Designing a minibinder against molybdenum cofactor guanylyltransferase

The binder covers a mostly nonpolar patch on molybdenum cofactor guanylyltransferase from Aurantimonadaceae. This surface takes in the target's N-terminus, a loop containing proline and phenylalanine, and an alanine-rich helix, with acidic residues around the rim.

Target sequence: MRVAAVILAGGRGSRLSADRPKPLVELRGRPLVAHVLDRLALPFAPILISAADPAAFAGLDLPIVSDRVPDFQGPLAGLDAAAAFLRREEPGATHLLSLPGDTPFLPPDIAARLGAAGGEGPRLASFAGRLQPVAALWPLPALDELADHLSTASDRSLLGFAHRFGFEDIPFAPSAEAPRGDPFFNVNTPEELAEARAWISR

Starting binder, 83 residues: ELTAKKALAIYEFYKDNVDAWKEVIEDLKKKGLPKAKKYYKKQGRNFGKYKTSEELRKYLVKLYKEYKKEEIYYYKLYLELSQ

Predicted structure:
């Protein structure tokens, strides 16, 4: 199993910042996405950024993929773009790990926990009974079905696509390093950014 | 339920990761810290928080050993389940 990764960096501004994509909002002088990248224990290349605005992410010096088709929107479009990149540039990759760009307390062992599940289908992280569909491991052959799914399915969510194959729910334990014990604590508001600032580096 | 097939798949995951972490460690030796950081950042890995080659090497060796322990465990389990 050779696992590439993609940070699904999403769209433009948010309640947190009108001027920049949320993953580029700074936490202790570094972008949220940089905290995600610092924590990730993954020995394989590449780690990709999926972004609607590639120019905003140029300073990260990472390979950036943009949605290939304007009609394909949301996180599945990012997954499709990443899969297309890998077929062209990394034909040895067998799996794609998707990750959020706004979870600065990401479990460092997420690739190991999802990879060691032992099933043949997608593996989705969960915490406290809640699925985290952006934090998932996808067999690359499953991603060959994205174009058909995006053109025919009524449910275009990551979870809707995962249901196409039957997926494993991989529960993660509470983290002593994260607000509310939640290793998937995401930063959406100024209040959550302040909370994250108090916990990061503890 | 853990089957021989599932144990083999988990073993193969850890084996490939062990080989990949070993390659990262050898590349650090060859390049030294500044070049290794620059090279891995362009490959999508960020080791920026490590100040010395020794700090980064200790982290990578710790990961390698943890993965190697799991590789050995799941191979033995695969053999056991295949009897």
């Amino acid at each position: 199993m050779r696992v590439a990764a993609v940070i699904l960096a999403g769209g433009r501004g948010s309640r947190l910042s009108a001027d920049r994509p949320k993953p580029l909002v700074e936490l202790r002088g570094r972008p949220l996405v940089a905290h995600v990248l610092d924590r990730l224990a993954l020995p394989f290349a590449p780690i990709l950024i999926s972004a609607a605005d590639p120019a905003a992410f140029a300073g990260l010096d990472l390979p950036i993929v943009s949605d290939r088709v304007p009609d394909f929107q949301g996180p599945l479009a990012g997954l499709d773009a990443a899969a297309a990149f890998l077929r062209r540039e990394e034909p040895g990759a067998t799996h794609l790990l998707s990750l959020p760009g706004d979870t600065p307390f990401l479990p460092p062992d997420i690739a190991a926990r999802l990879g060691a599940a032992g099933g043949e289908g997608p593996r989705l992280a969960s915490f406290a009974g809640r699925l985290q569909p952006v934090a998932a491991l996808w067999p690359l052959p499953a991603l060959d079905e994205l174009a058909d799914h995006l053109s025919t399915a009524s449910d275009r969510s990551l979870l809707g696509f995962a249901h196409r194959f039957g997926f494993e729910d991989i529960p993660f334990a509470p983290s002593a390093e994260a607000p509310r014990g939640d290793p998937f604590f995401n930063v959406n508001t100024p209040e959550e950014l302040a909370e994250a600032r108090a916990w990061i580096s503890r | 339920e853990l089957t021989a097939k599932k144990a083999l798949a988990i073993y193969e995951f850890y084996k490939d990761n062990v080989d990949a972490w070993k390659e990262v460690i050898e590349d650090l030796k060859k390049k030294g810290l500044p070049k290794a950081k620059k090279y891995y950042k362009k490959q999508g890995r960020n080791f920026g928080k490590y100040k010395t080659s020794e700090e980064l090497r200790k982290y990578l060796v710790k990961l390698y050993k943890e993965y190697k322990k799991e590789e050995i465990y799941y191979y033995k389990l695969y053999l056991e389940l295949s009897q």

The structures and binding effects described here are computed, and however reasonable they look, none has been measured. Each round makes two changes to the incumbent, the best binder so far, and they carry forward only if the variant outranks it.

1. A9E + K65N ranks lower than the starting design. In the binder's first helix, Ala9 only grazes target Gly118, while Glu9 hydrogen-bonds to the backbone of target Gly119. Position 65, in the third helix, makes no lasting contact either way. The contacts do not explain the decline.

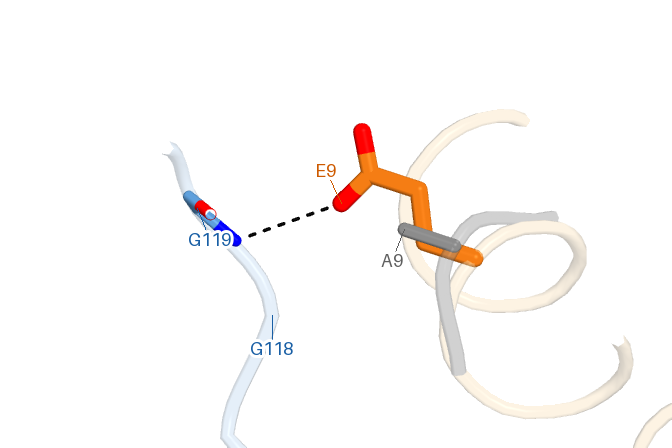
A9E beside target Gly118 and Gly119, with the old side chain gray, the new one orange and target residues blue. Here and below, any dashes link polar atoms that lie close in one sampled model; only those that persist from model to model count as bonds in the text.

2. E12I + L63I ranks about level, so the incumbent stays. The first helix gives up Glu12's faint touch on target Met1, and in the third, Ile63 only brushes target Ala41, where leucine packed. Binder Arg45 trades packing for a hydrogen bond, and Lys6 loses its salt bridge to target Glu168, with little net effect.

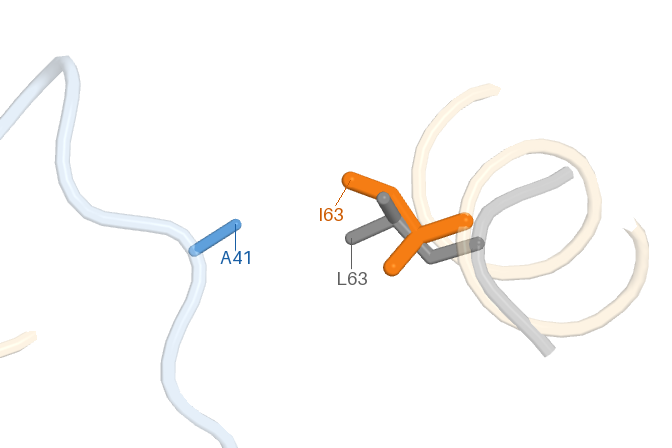
L63I beside target Ala41.

3. K6W + Y67V ranks far lower, and no reliable pose emerges. In the incumbent's first helix, Lys6 hydrogen-bonds to the target's Ala117 backbone, packs against Gly118 and pairs with Glu168. Third-helix Tyr67 rests on target Ala112. Tryptophan lacks lysine's charge and valine lacks tyrosine's reach, so either could be responsible.

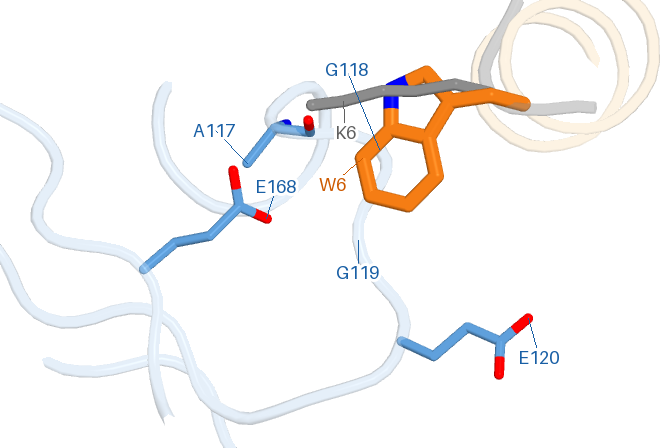
K6W overlaid on the earlier pose, near target Ala117, Gly118 and Glu168.

4. N17M + L63Q is predicted to bind better and becomes the incumbent. First-helix Asn17 packed only against target Phe44, whereas Met17 covers Pro43 too. A flexible, nonpolar side chain plausibly suits these two rings, though the changes are not tested apart. Gln63 hardly reaches target Ala41, binder Arg45 stops packing on target Pro43, and binder Asn46 loses its hydrogen bond to target Asp38.

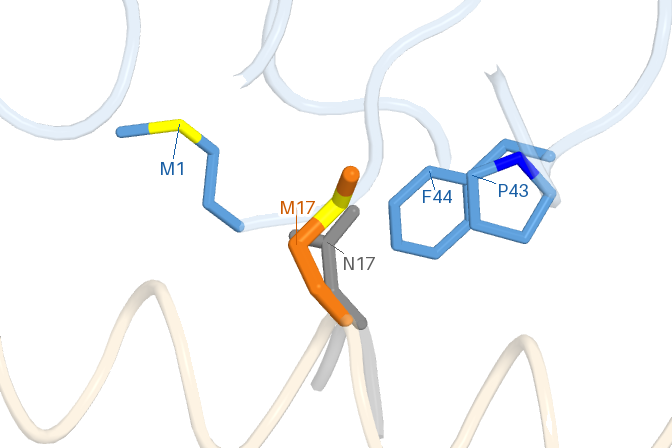
N17M with target Met1, Pro43 and Phe44.

5. R45K + K65N ranks higher and takes over as incumbent. In the binder's loop, Arg45 hydrogen-bonded to the target's Pro43 backbone and lay against Phe44 and Ala45. Lys45 instead packs on Pro43 and bonds to the Phe44 backbone. Binder Lys5 gains a salt bridge to target Glu120, and binder Ile10 and Gln43 gain packing, while Lys41 and Gly44 lose polar contacts. Asn65 stays off the interface, making lysine's fit the likelier, though unproven, explanation.

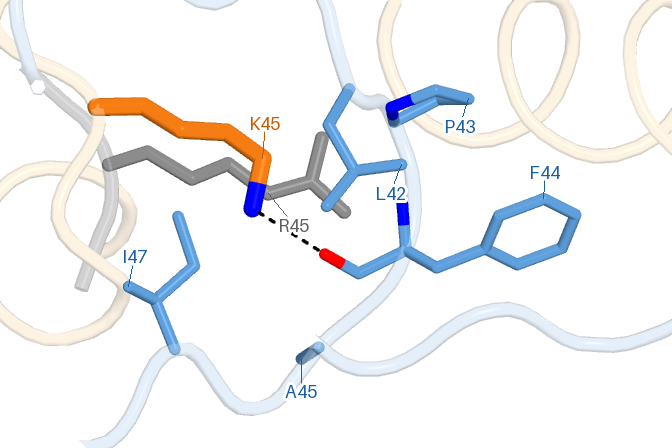
R45K amid target Pro43, Phe44 and Ala45.

6. With K42R + K45P, predicted binding is much weaker. Second-helix Lys42 barely met the target, while Arg42 reaches its Pro46, Ile47, Pro63 and Glu90 in a shifted pose. Binder Pro45 cannot donate a hydrogen bond, and it leaves target Pro43 and Phe44. The bond from binder Asn46 to target Asp38, present again in the incumbent, also goes. The new contacts apparently cannot make up for these losses.

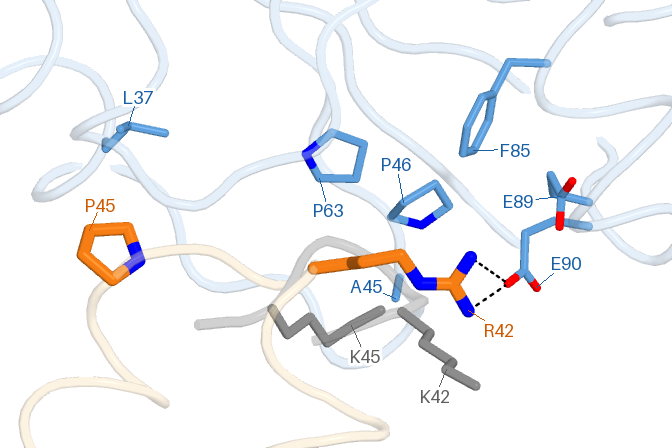
K42R + K45P with target Leu37, Pro46, Pro63 and Glu90.

7. D19E + G44L ranks far worse. First-helix position 19 has no stable contact in either form. The binder's loop residue Gly44 skimmed target Leu37, Ile47 and Leu62, but Leu44 holds none of them, and its neighbors Lys45 and Asn46 lose their hydrogen bonds. Glycine may allow a backbone turn that positions both.

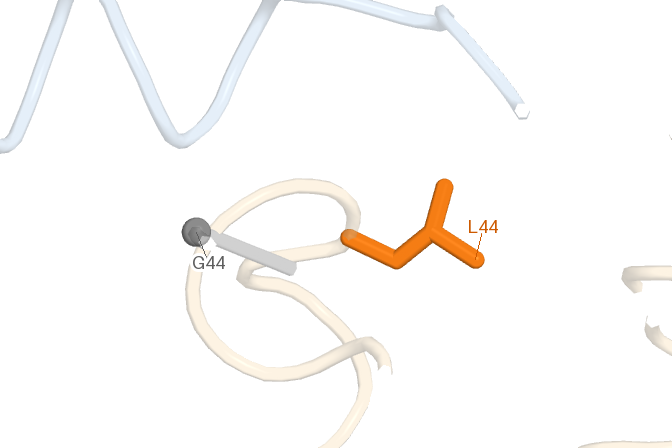
G44L, with no target residue near enough to draw.

8. A9F + F13M is predicted to be very harmful, leaving the binder without a dependable pose. Both changes lie in the first helix, where Phe13 spanned target Met1, Ala112, Gly115 and Ala116. Methionine may cover that shallow surface less well than a flat ring, or Phe9 may crowd target Gly118, which alanine just touched.

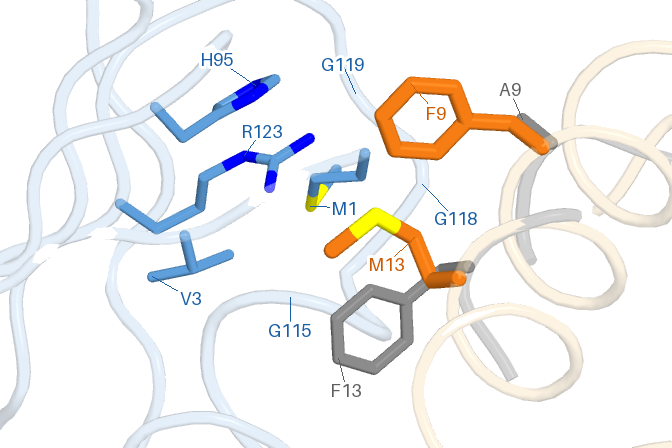
A9F + F13M overlaid on the earlier pose, near target Met1, Gly115 and Gly118.

9. A20G + Q43R ranks worse. Removing first-helix Ala20's methyl group nearly erases its packing on target Pro43 and Phe44, and glycine can also loosen a helix. Second-helix Arg43 keeps glutamine's contact with target Ala45 and adds a salt bridge to target Glu90. Binder Glu23 gains a salt bridge too, but Lys5 loses one, so extra charge pairs alone do not ensure progress.

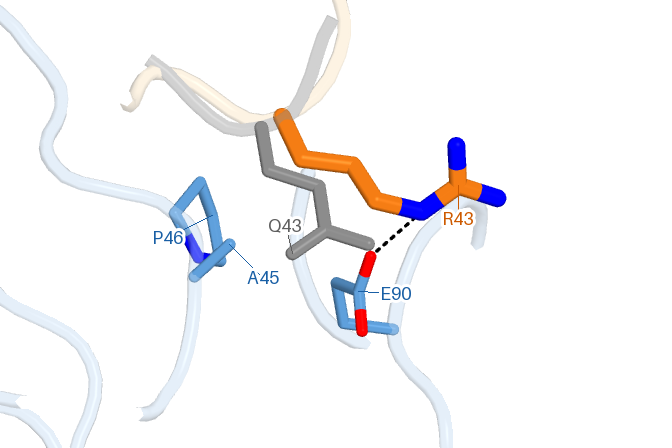
Q43R with target Ala45, Pro46 and Glu90.

10. For K6L + K45H, the ranking falls sharply, and the binder's placement is uncertain. Leucine cannot reproduce Lys6's polar bonds to target Ala117 and Glu168. In the loop, the shorter, usually neutral histidine may miss the target Phe44 backbone that Lys45 reached.

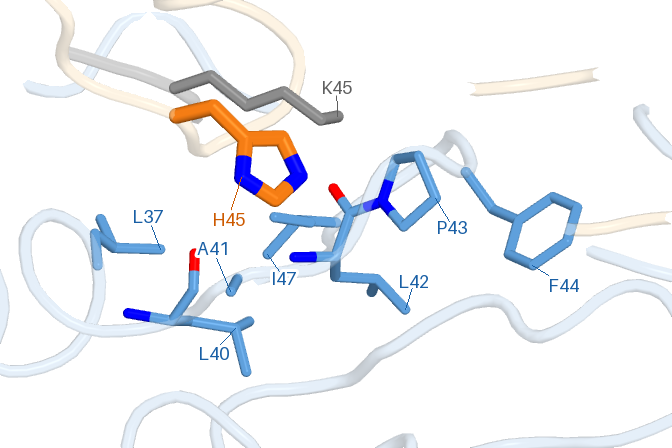
K45H overlaid on the earlier pose, near target Leu42, Pro43 and Phe44.

11. F13L + M17Q ranks much lower, with no trustworthy pose to inspect. Leucine offers less surface than Phe13 to the patch around target Ala112 and Ala116, and glutamine puts a polar tip where Met17 met target Pro43 and Phe44. Both changes plausibly weaken the first helix's nonpolar face.

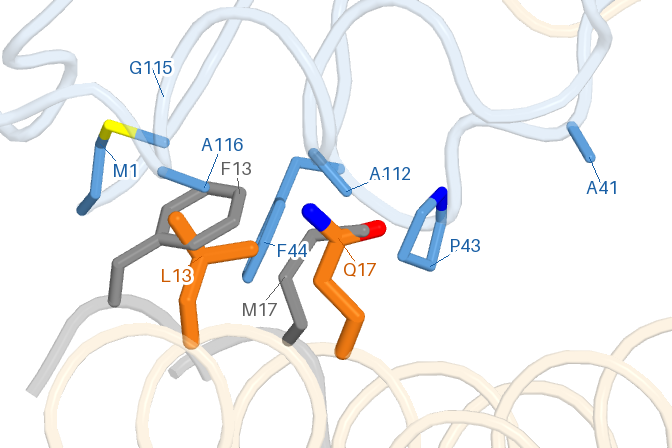
F13L + M17Q with target Met1, Pro43, Phe44 and Ala116.

12. K45R + Y59L is predicted to bind far more weakly. Restored to the binder's loop, arginine only skims target Leu42, Pro43 and Phe44, without lysine's hydrogen bond, and binder Asn46 lets go of target Asp38. This fits round 5's apparent preference for lysine. However, third-helix Leu59 also loses tyrosine's light touch on target Ala41 and could disturb the binder's own packing.

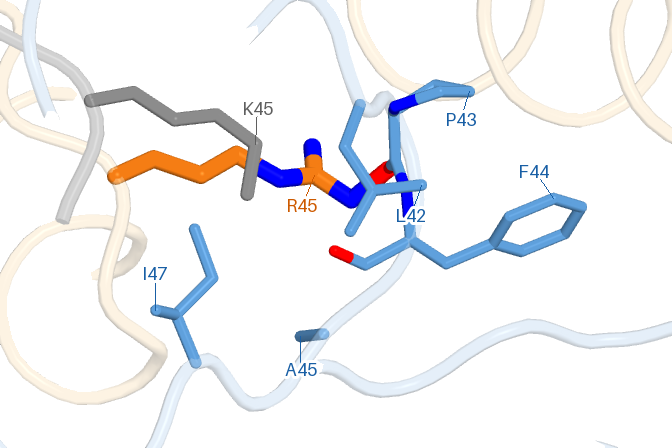
K45R beside target Leu42, Pro43 and Phe44.

13. Y14L + A20M ranks far below the incumbent, and the complex cannot be placed with confidence. In the first helix, Tyr14 lay against target Ala116, which leucine may not reach. Ala20 sat against target Pro43 and Phe44, where methionine may be too large. Together with round 9, this suggests a gap sized for a methyl group.

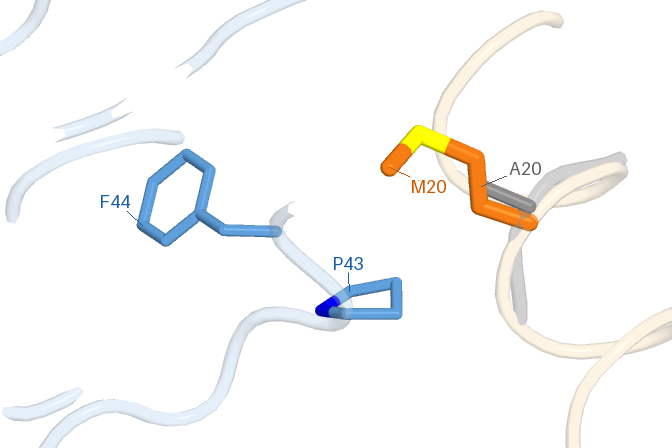
A20M beside target Pro43 and Phe44.

14. I10L + M17L is predicted to bind much worse. Both first-helix leucines still pack, but in a shifted pose. Position 10 moves from the target's Ala116 and Gly118 to Ala112 and Ala116, and position 17 from Pro43 and Phe44 to Ala41, Leu42 and Pro43. Binder Lys5 and Lys6 lose their salt bridges. Side-chain shape seems to matter here as well as hydrophobicity.

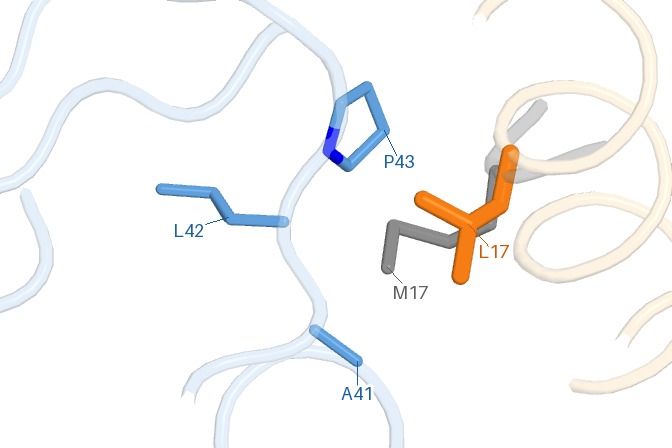
M17L with target Ala41, Leu42 and Pro43.

15. K6I + I10M ranks much worse and yields no convincing pose. Isoleucine removes the charge that paired Lys6 with target Glu168. One helical turn along, flexible methionine may sit less snugly than branched Ile10 on target Ala116 and Gly118.

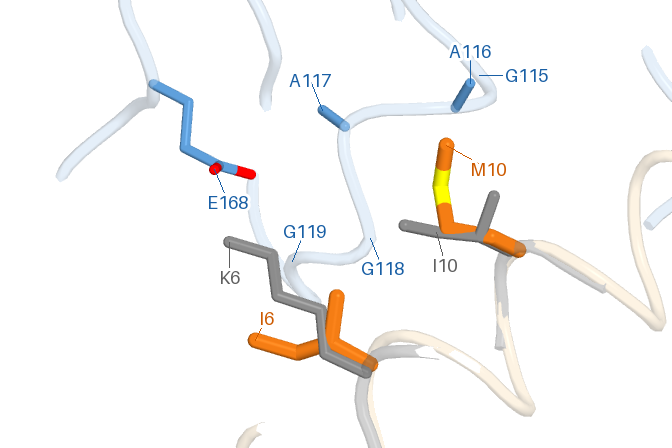
K6I + I10M overlaid on the earlier pose, near target Ala116, Gly118 and Glu168.

16. With F13I + K45L, the design ranks far lower, and its pose is unresolved. Isoleucine removes the first helix's ring over target Gly115 and Ala116, while leucine in the loop cannot supply Lys45's side-chain hydrogen bond. Either loss could account for the result.

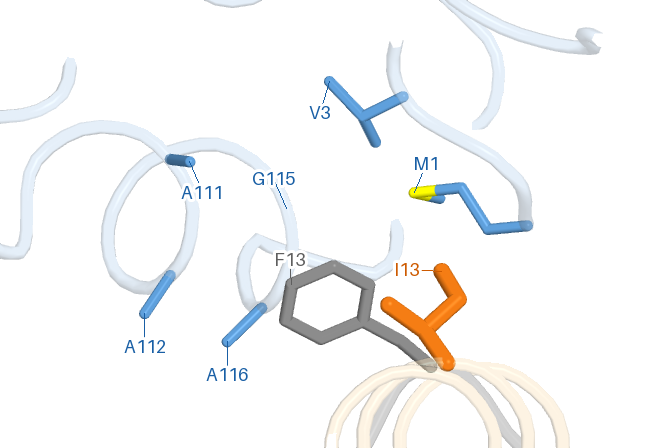
F13I overlaid on the earlier pose, near target Met1, Ala112, Gly115 and Ala116.

The best design overall comes from round 5 and carries N17M + R45K + L63Q + K65N. It ranks far higher than the start, and its interface is predicted with confidence.

Final binder: ELTAKKALAIYEFYKDMVDAWKEVIEDLKKKGLPKAKKYYKKQGKNFGKYKTSEELRKYLVKQYNEYKKEEIYYYKLYLELSQ

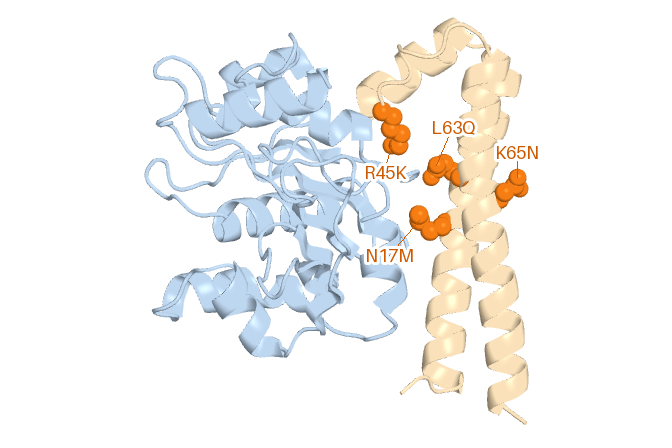
The final complex, with the target pale blue, the binder pale orange and side chains that differ from the start as orange spheres.

Since every change had a partner, the preferences for single positions are inferences. The predictions favor a closely fitted nonpolar face on the binder's first helix. Branched Ile10 and aromatic Phe13 and Tyr14 cover the small residues around target Ala116, while flexible Met17 and small Ala20 meet target Pro43 and Phe44. Binder Trp21 and Tyr67 extend the packing to target Ala41 and Ala112, respectively.

Around this core, the predictions favor lysines at binder positions 5 and 6, facing target Glu120 and Glu168, and Asp16 bonded to the target's Met1 backbone. In the binder's loop, they favor Gly44, then Lys45 reaching the target's Phe44 backbone and Asn46 reaching Asp38.

They argue against uncharged replacements for Lys6, nonaromatic ones for Phe13, resizing Ala20, replacing Gly44 or Lys45, and adding peripheral salt bridges at the expense of the central fit.